The surface that this binder covered on the twitching motility protein PilT was a patch of helices and neighbouring loops. It ran from a largely hydrophobic corner, across a polar middle, to an edge lined with isoleucine, glutamate and tyrosine. The binder, a miniprotein of 65 residues, laid two helices along it.

Target sequence: MTAYLDVSTILSPLLTQFQPESVLIVGETARDFYQDKNDTRSQVLTTPFNLDKLSTIVTVDLAIISEITDTLVKPQALEWLGMIRNCYAQHIIVISDIEQSTQQGWQLADFLGMGMKHVATTAKYQIFSYAIENYQLKREWQNSQFWANPENYDKYRW

Starting binder: MSEEELYRREAREYLRRHMEGVIVFMKGIIERLRRQGNYEFARIIEDRFKGKLRRIRRLIRELAQ

The predicted pose of the binder on its target:
């Protein structure tokens, strides 16, 4: 019970905000933090995490993903997450075991390079999220300190 | 330029780069699936990825107005 309270505290407001009509749960850790609800409409994927299993699922509003960064060799994990991002989910929450994902070679830049943002860190987990339409609607990612530096305008004009 | 105009321009530039990355990434996977003979999965993925691109293009157009 106490082992996942911090993650549940982080997830609860995101679930309230997203109000997903369909959910994909990946890995036992995500299942444990989500499963104690009455939700029989979710899709669940557990080990082994081969790409072929994705052919059997339909698109979802939200994917809550654990164990992928922790257990797959990093190039395979990047490919797997990219498939979810590009083809299967409107929104993603990644629950990444800090120790195990570091053993696989994950760094902050890898999550940012996929278009994710850091949500929170607990003692054991790093939590990241992805939402494409939020760039249009979320004023928080619009950092006013960033725009106070005119040189940044030229760096991002290609 | 207003803060809103700067935001919209940067959001469009980000979405264009994101779309380019999605295209490169997915073409590699689709080609590999076809080489493996997994034509049905490749077709499913191609259709869904094209849907994602349409959504991104629509967001870019909305930000241009």
């Amino acid at each position: 019970m106490t082992a996942y309270l911090d993650v549940s505290t982080i997830l609860s407001p995101l679930l309230t905000q997203f109000q997903p009509e369909s959910v994909l749960i990946v890995g036992e850790t995500a299942r444990d933090f989500y499963q104690d609800k009455n939700d029989t409409r979710s899709q669940v994927l557990t080990t082994p995490f081969n790409l072929d299993k994705l052919s059997t699922i339909v698109t979802v509003d939200l994917a809550i993903i654990s164990e992928i960064t922790d257990t797959l060799v990093k190039p395979q994990a990047l490919e797997w997450l990219g498939m979810i991002r590009n083809c299967y989910a409107q929104h993603i929450i990644v629950i990444s075991d800090i120790e195990q994902s570091t053993q696989q070679g994950w760094q902050l830049a890898d999550f940012l390079g996929m278009g994710m943002k850091h949500v929170a860190t607990t003692a054991k987990y790093q939590i990241f999220s992805y939402a494409i339409e939020n760039y249009q609607l979320k004023r928080e990612w619009q950092n006013s300190q960033f725009w106070a530096n005119p040189e940044n305008y030229d760096k991002y004009r290609w | 330029m207003s803060e809103e105009e700067l935001y919209r321009r940067e959001a469009r530039e980000y979405l264009r780069r994101h779309m380019e990355g999605v295209i490169v990434f997915m073409k590699g996977i689709i080609e590999r699936l076809r080489r493996q003979g997994n034509y049905e999965f490749a077709r499913i993925i191609e259709d869904r990825f094209k849907g994602k691109l349409r959504r991104i293009r629509r967001l870019i157009r909305e930000l241009a107005q």

Every structure and every effect on binding described here was computed, and none was measured.

With R48N and F49L introduced, the predicted verdict for binding was an improvement. In the binder's second helix, Arg48 had rested against the target's Thr59, Cys87 and Tyr88, hydrogen bonding to the tyrosine. The shorter Asn48 sat on Cys87 and bonded to its backbone, while position 49 only grazed the target with either side chain. A compact amide plausibly suited that exposed backbone, though the two replacements could not be separated. Both were carried into the current lead.

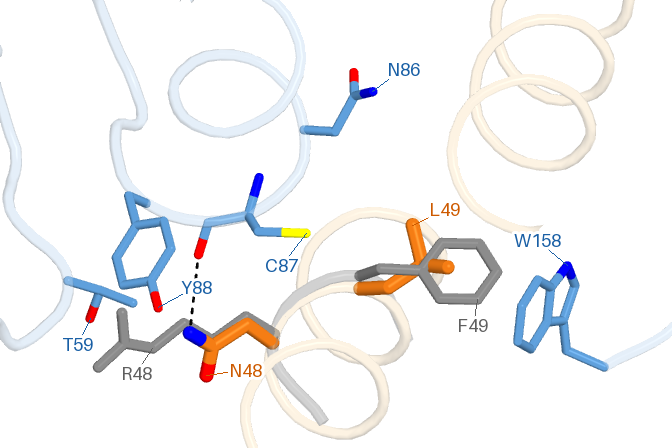
R48N and F49L near the target's Asn86, Cys87 and Tyr88, with old side chains in gray, new ones in orange and target residues in blue. Only one of the repeated predictions is pictured each time, with dashes for its possible hydrogen bonds; a bond that most other predictions lack is treated as absent in the text.

Against the current lead, the Y7M and R55Y variant tied on predicted affinity. The binder's Met7 gave up the tyrosine's contact with target Tyr135. Its Tyr55 traded a salt bridge to Glu133 for a hydrogen bond to Gln90 and packing on Ile132, and its Lys52 let go of Tyr130. Gains may have offset losses, and the lead stayed as it was.

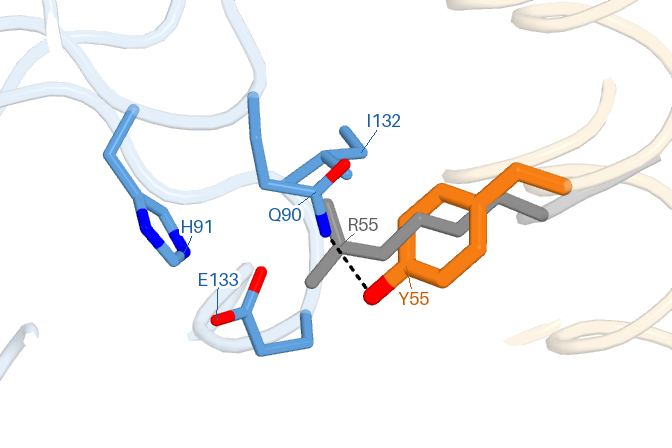
R55Y beside the target's Gln90, Ile132 and Glu133.

R16T, I29M and N48S together seemed, in the prediction, to hurt binding badly. Binder position 16 made no lasting contact either way, and Met29 added target Leu51 to its existing partners, Glu79 and Met83. Ser48 still touched Cys87 but lacked the backbone hydrogen bond, and the binder's Met26 lost Met83. The missing bond was one plausible cause.

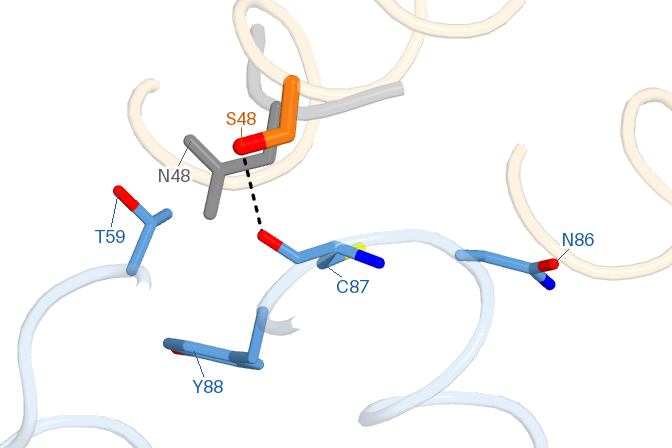
N48S near the target's Cys87 and Tyr88.

Under I44L, N48I and L59N, the modelled interface became much weaker. The binder's Leu44 settled against target Ser55, and Ile48 packed on Cys87 and Tyr88 with no polar group to offer the backbone. Asn59 abandoned the leucine's contacts with Ile132 and Glu133. The pose shifted too, pulling binder Leu15 off Ile132 and binder His18 off Arg85 and Tyr130, so the damage probably spread across both helices.

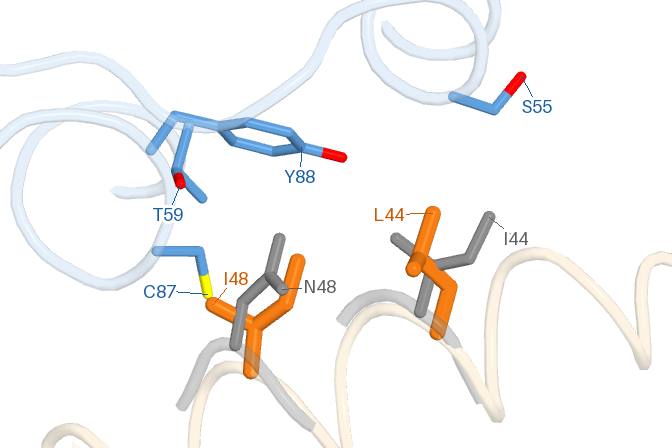
N48I and I44L by the target's Ser55, Cys87 and Tyr88.

For the E10W, I23W and I56M variant, predicted affinity fell. In the binder's first helix, Glu10 had only brushed target Lys138, whereas Trp10 lay against Tyr153. Positions 23 and 56 had no steady partner on the target before or after. The contacts did not explain the decline.

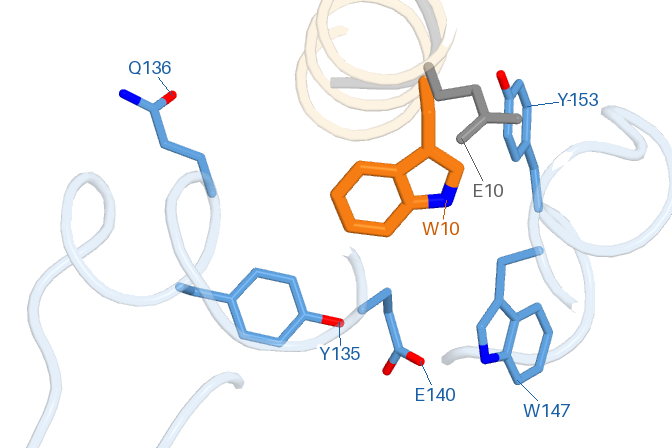
E10W near the target's Tyr135, Trp147 and Tyr153.

With F25N and R55P, the computed verdict was impaired binding. The binder's Phe25 had covered target Glu79 and Gly82, where the glycine leaves room for a flat ring, but Asn25 merely skimmed Arg85 and Asn86. Pro55 lost the salt bridge to Glu133 and put a poor helix former into the second helix. The pose moved and binder Leu59 left Ile132. Either replacement could have been responsible.

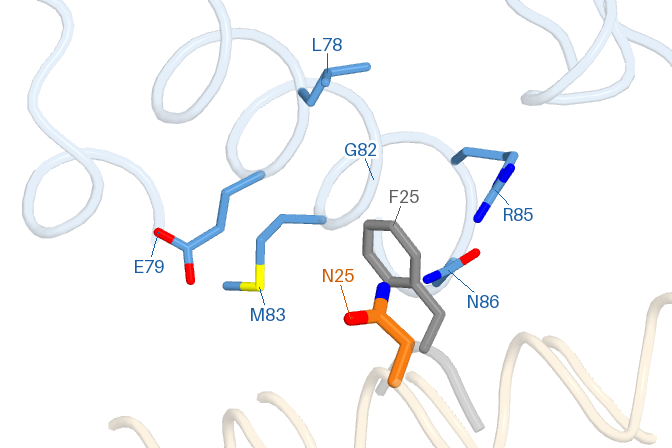
F25N near the target's Glu79, Gly82, Arg85 and Asn86.

The F41E, N48L and R55E variant lost heavily to the current lead on predicted affinity. It could not be placed on the target with confidence, so its contacts were unknown. In the lead, binder Phe41 packed against Leu54, Ser55 and Met83, a poor setting for a charge, and Arg55 paired with Glu133, which a glutamate would be expected to repel. Leucine also removed the amide at position 48.

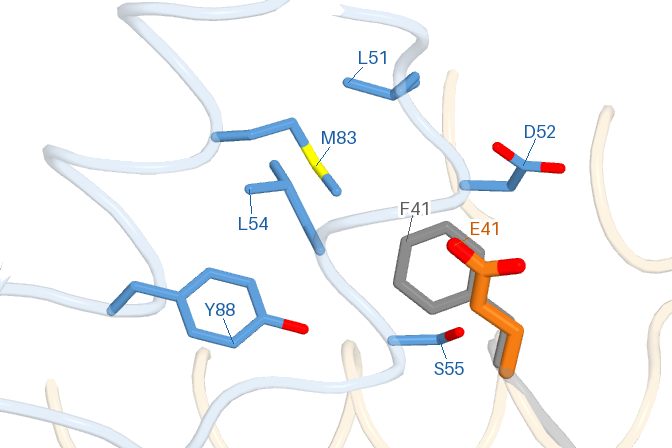
F41E overlaid on the earlier pose, by the target's Leu51, Leu54, Ser55 and Met83.

The combination of R16M, N48F and L63F looked very harmful to modelled binding. The binder's Met16 stayed clear of the target, and Phe63 touched Tyr135 as the leucine had. Phe48 spread over target Val58, Thr59, Cys87 and Tyr88 without the hydrogen bond to Cys87, while binder Lys52 lost its bond to Tyr130 and gained one to the backbone of Ala89. Broader packing apparently did not make up for the polar contacts it displaced.

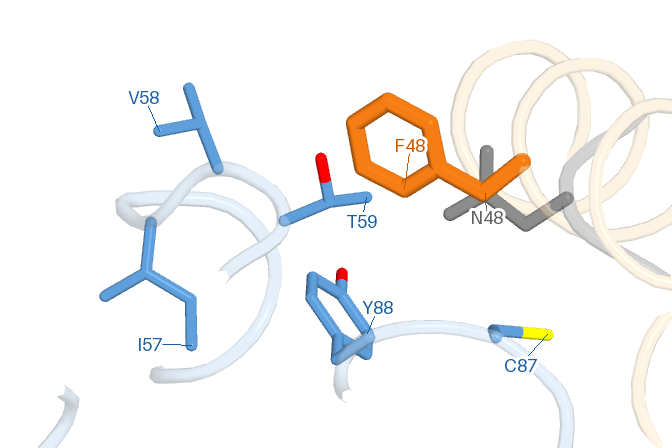
N48F against the target's Val58, Thr59, Cys87 and Tyr88.

Under N48L and L53K, the predicted interface weakened. Binder position 53 had no lasting target contact in either form, and Leu48 exchanged the backbone hydrogen bond for packing on target Thr59, Cys87 and Tyr88. A new salt bridge from binder Glu4 to Arg139 did not rescue the variant. This again pointed toward Asn48, although Lys53 might have affected the binder's own fold.

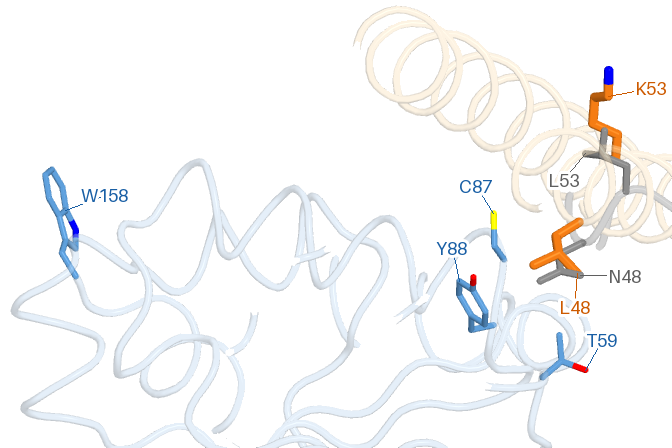
N48L and L53K, shown with the target's Thr59, Cys87 and Tyr88.

For the V22A, R32S and K52T variant, computed affinity stayed level. The binder's Ala22 remained on target Asn86 and gained a backbone-to-backbone hydrogen bond with Trp158, while Ser32 dropped the salt bridge to Glu79. Thr52 bonded to the backbone of Asn86 in place of the lysine's bonds to Arg85 and Tyr130. Those long, charged side chains appeared replaceable in this combination, but the lead was kept.

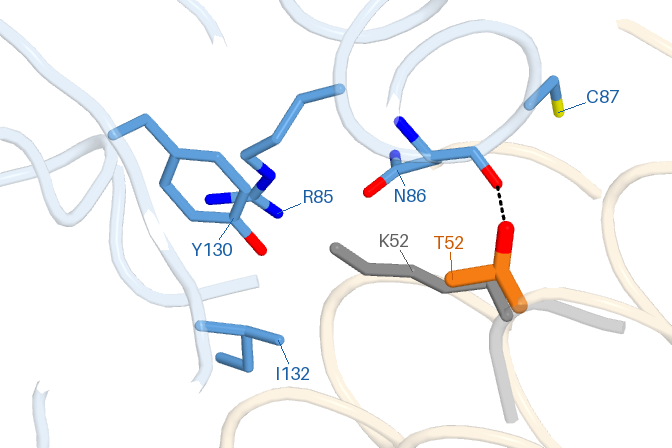
K52T beside the target's Arg85, Asn86 and Tyr130.

With E10R and F25Y, the predicted verdict was essentially no change, and neither was retained. The binder's Arg10 found no steady partner, and Tyr25 packed on target Trp158 instead of Glu79 and Gly82. Binder His18 lost Arg85 and its hydrogen bond to Tyr130. An aromatic ring at position 25 seemed able to find more than one useful resting place.

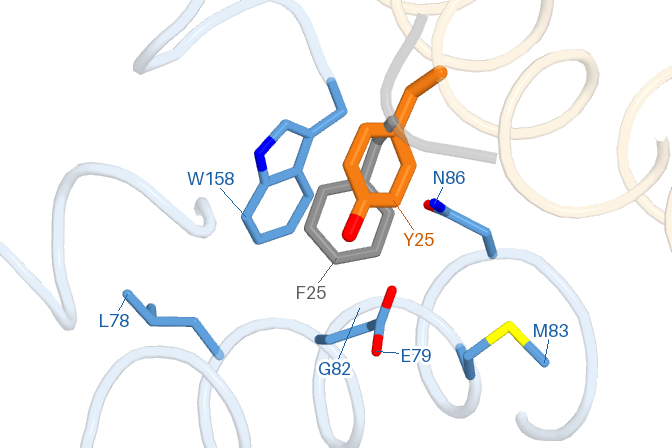
F25Y among the target's Glu79, Gly82 and Trp158.

Against the current lead, the V22S, I45A and L49F variant won on predicted affinity. The binder's Ser22 hydrogen bonded to target Asn86, where valine had only packed, and Ala45 kept the contact with Met83. Phe49 now packed on Asn86, although the same residue had hardly reached it in the starting design. Smaller side chains at 22 and 45 may have let the ring settle closer. The three replacements entered the lead together, their individual shares unknown.

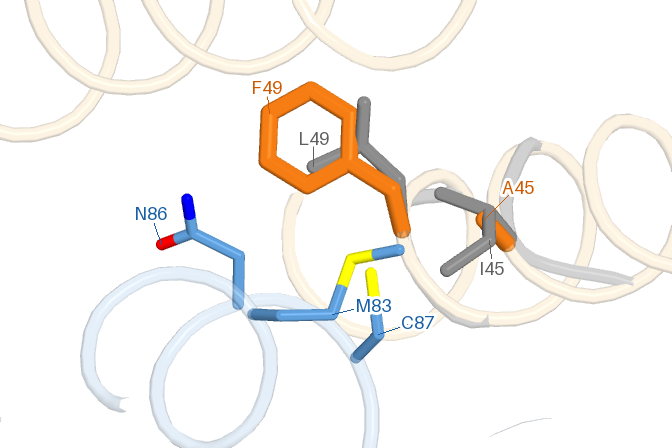
I45A and L49F by the target's Met83, Asn86 and Cys87.

E10Q with F49T seemed to hurt predicted binding. Binder position 10 remained on the fringe near target Gln142, but Thr49 only grazed Asn86 and Cys87. The binder's Ala45 also lost Met83, and its Leu59 lost Glu133. A small, branched side chain probably could not fill the space that the ring had occupied.

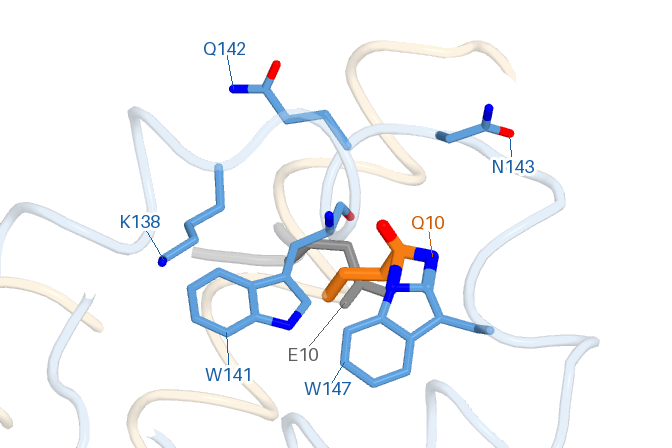
E10Q near the target's Trp141 and Gln142.

Under A11R and F49M, the computed interface became weaker. The binder's Arg11 kept the alanine's contact with target Tyr135 and added a hydrogen bond to the backbone of Glu133, but the pose shifted and binder Tyr14 came off Tyr135. Met49, like the threonine, scarcely reached Asn86. That shared loss suggested a role for Phe49, though the bulk of Arg11 may also have counted.

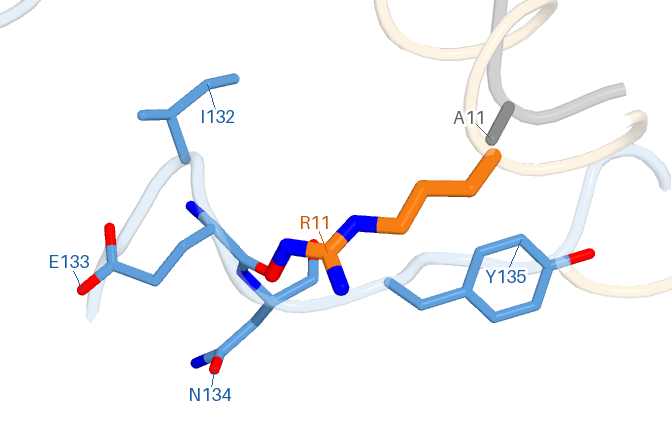
A11R beside the target's Glu133 and Tyr135.

For the R8K, S22D and N48R variant, predicted affinity dropped. Binder position 8 stayed off the target, and Asp22 replaced the hydrogen bond to Asn86 with packing there and a salt bridge to Arg85. Arg48 bonded to the backbone of Ile57 instead of Cys87. Binder Lys52 also came close to the like charge of Arg85, which binder His18 no longer touched. The new polar contacts apparently did not repay those lost.

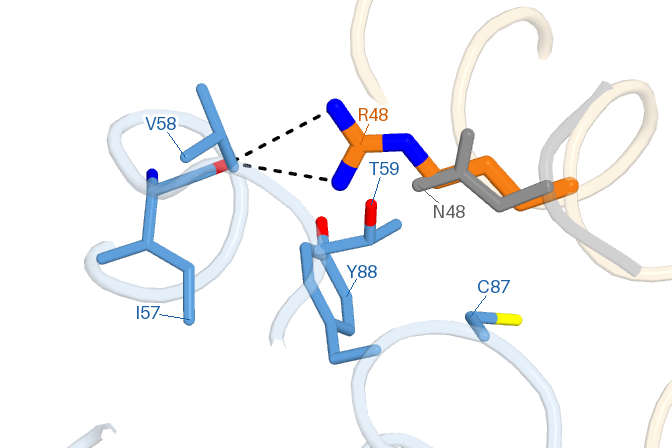
N48R near the target's Ile57, Thr59, Cys87 and Tyr88.

With R17K, F41L and A64E, the modelled verdict was about the same binding, so the lead stood. Binder positions 17 and 64 had no steady target contact. Leu41 kept the phenylalanine's packing on Leu51, Leu54, Ser55 and Met83, losing only Asp52, which gained a hydrogen bond from binder Asn38. This corner seemed to accept a sizeable hydrophobic group with or without a ring.

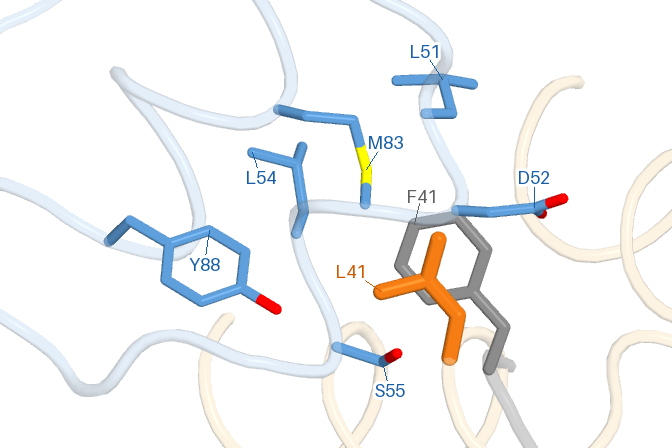
F41L against the target's Leu51, Leu54, Ser55 and Met83.

The best design overall carried V22S, I45A and R48N, with position 49 back at its original phenylalanine. It was predicted to bind far better than the start, and its interface was modelled with confidence.

Final binder: MSEEELYRREAREYLRRHMEGSIVFMKGIIERLRRQGNYEFARIAEDNFKGKLRRIRRLIRELAQ

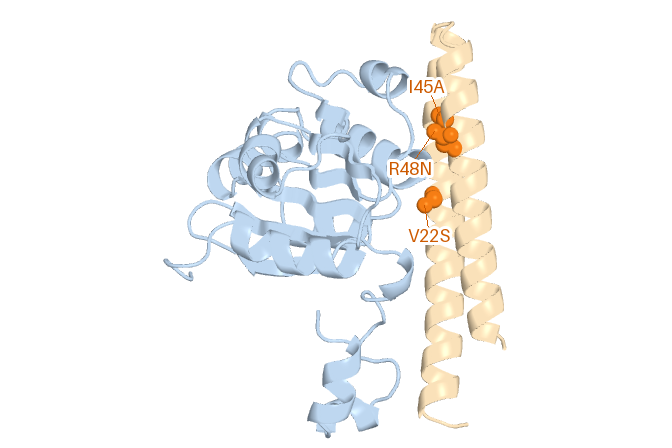
The final complex, with the target in pale blue, the binder in pale orange and side chains that differ from the start as orange spheres.

The predictions favored short polar side chains at the middle of this site: binder Asn48 bonding to the backbone of target Cys87, and Ser22 bonding to Asn86, accompanied by a small Ala45 and an aromatic Phe49. Every variant that replaced Asn48 fared worse, whether with a smaller, greasier or charged residue, although each carried other replacements too.

Around that centre, they favored phenylalanine or leucine at binder position 41 for the corner formed by the target's Leu51, Leu54 and Met83, and an aromatic ring at 25. Binder Met26 and Ile29 covered target Met83, while Leu15, His18 and Leu59 held Ile132, and Ala11, Tyr14 and Leu63 surrounded Tyr135. The salt bridges from binder Arg32 and Arg55 looked negotiable. The features to avoid, judging from variants with several replacements, were a charge at 41, proline or glutamate at 55, a small polar residue at 25 or 59, and extra bulk at 48 that cost the backbone hydrogen bond.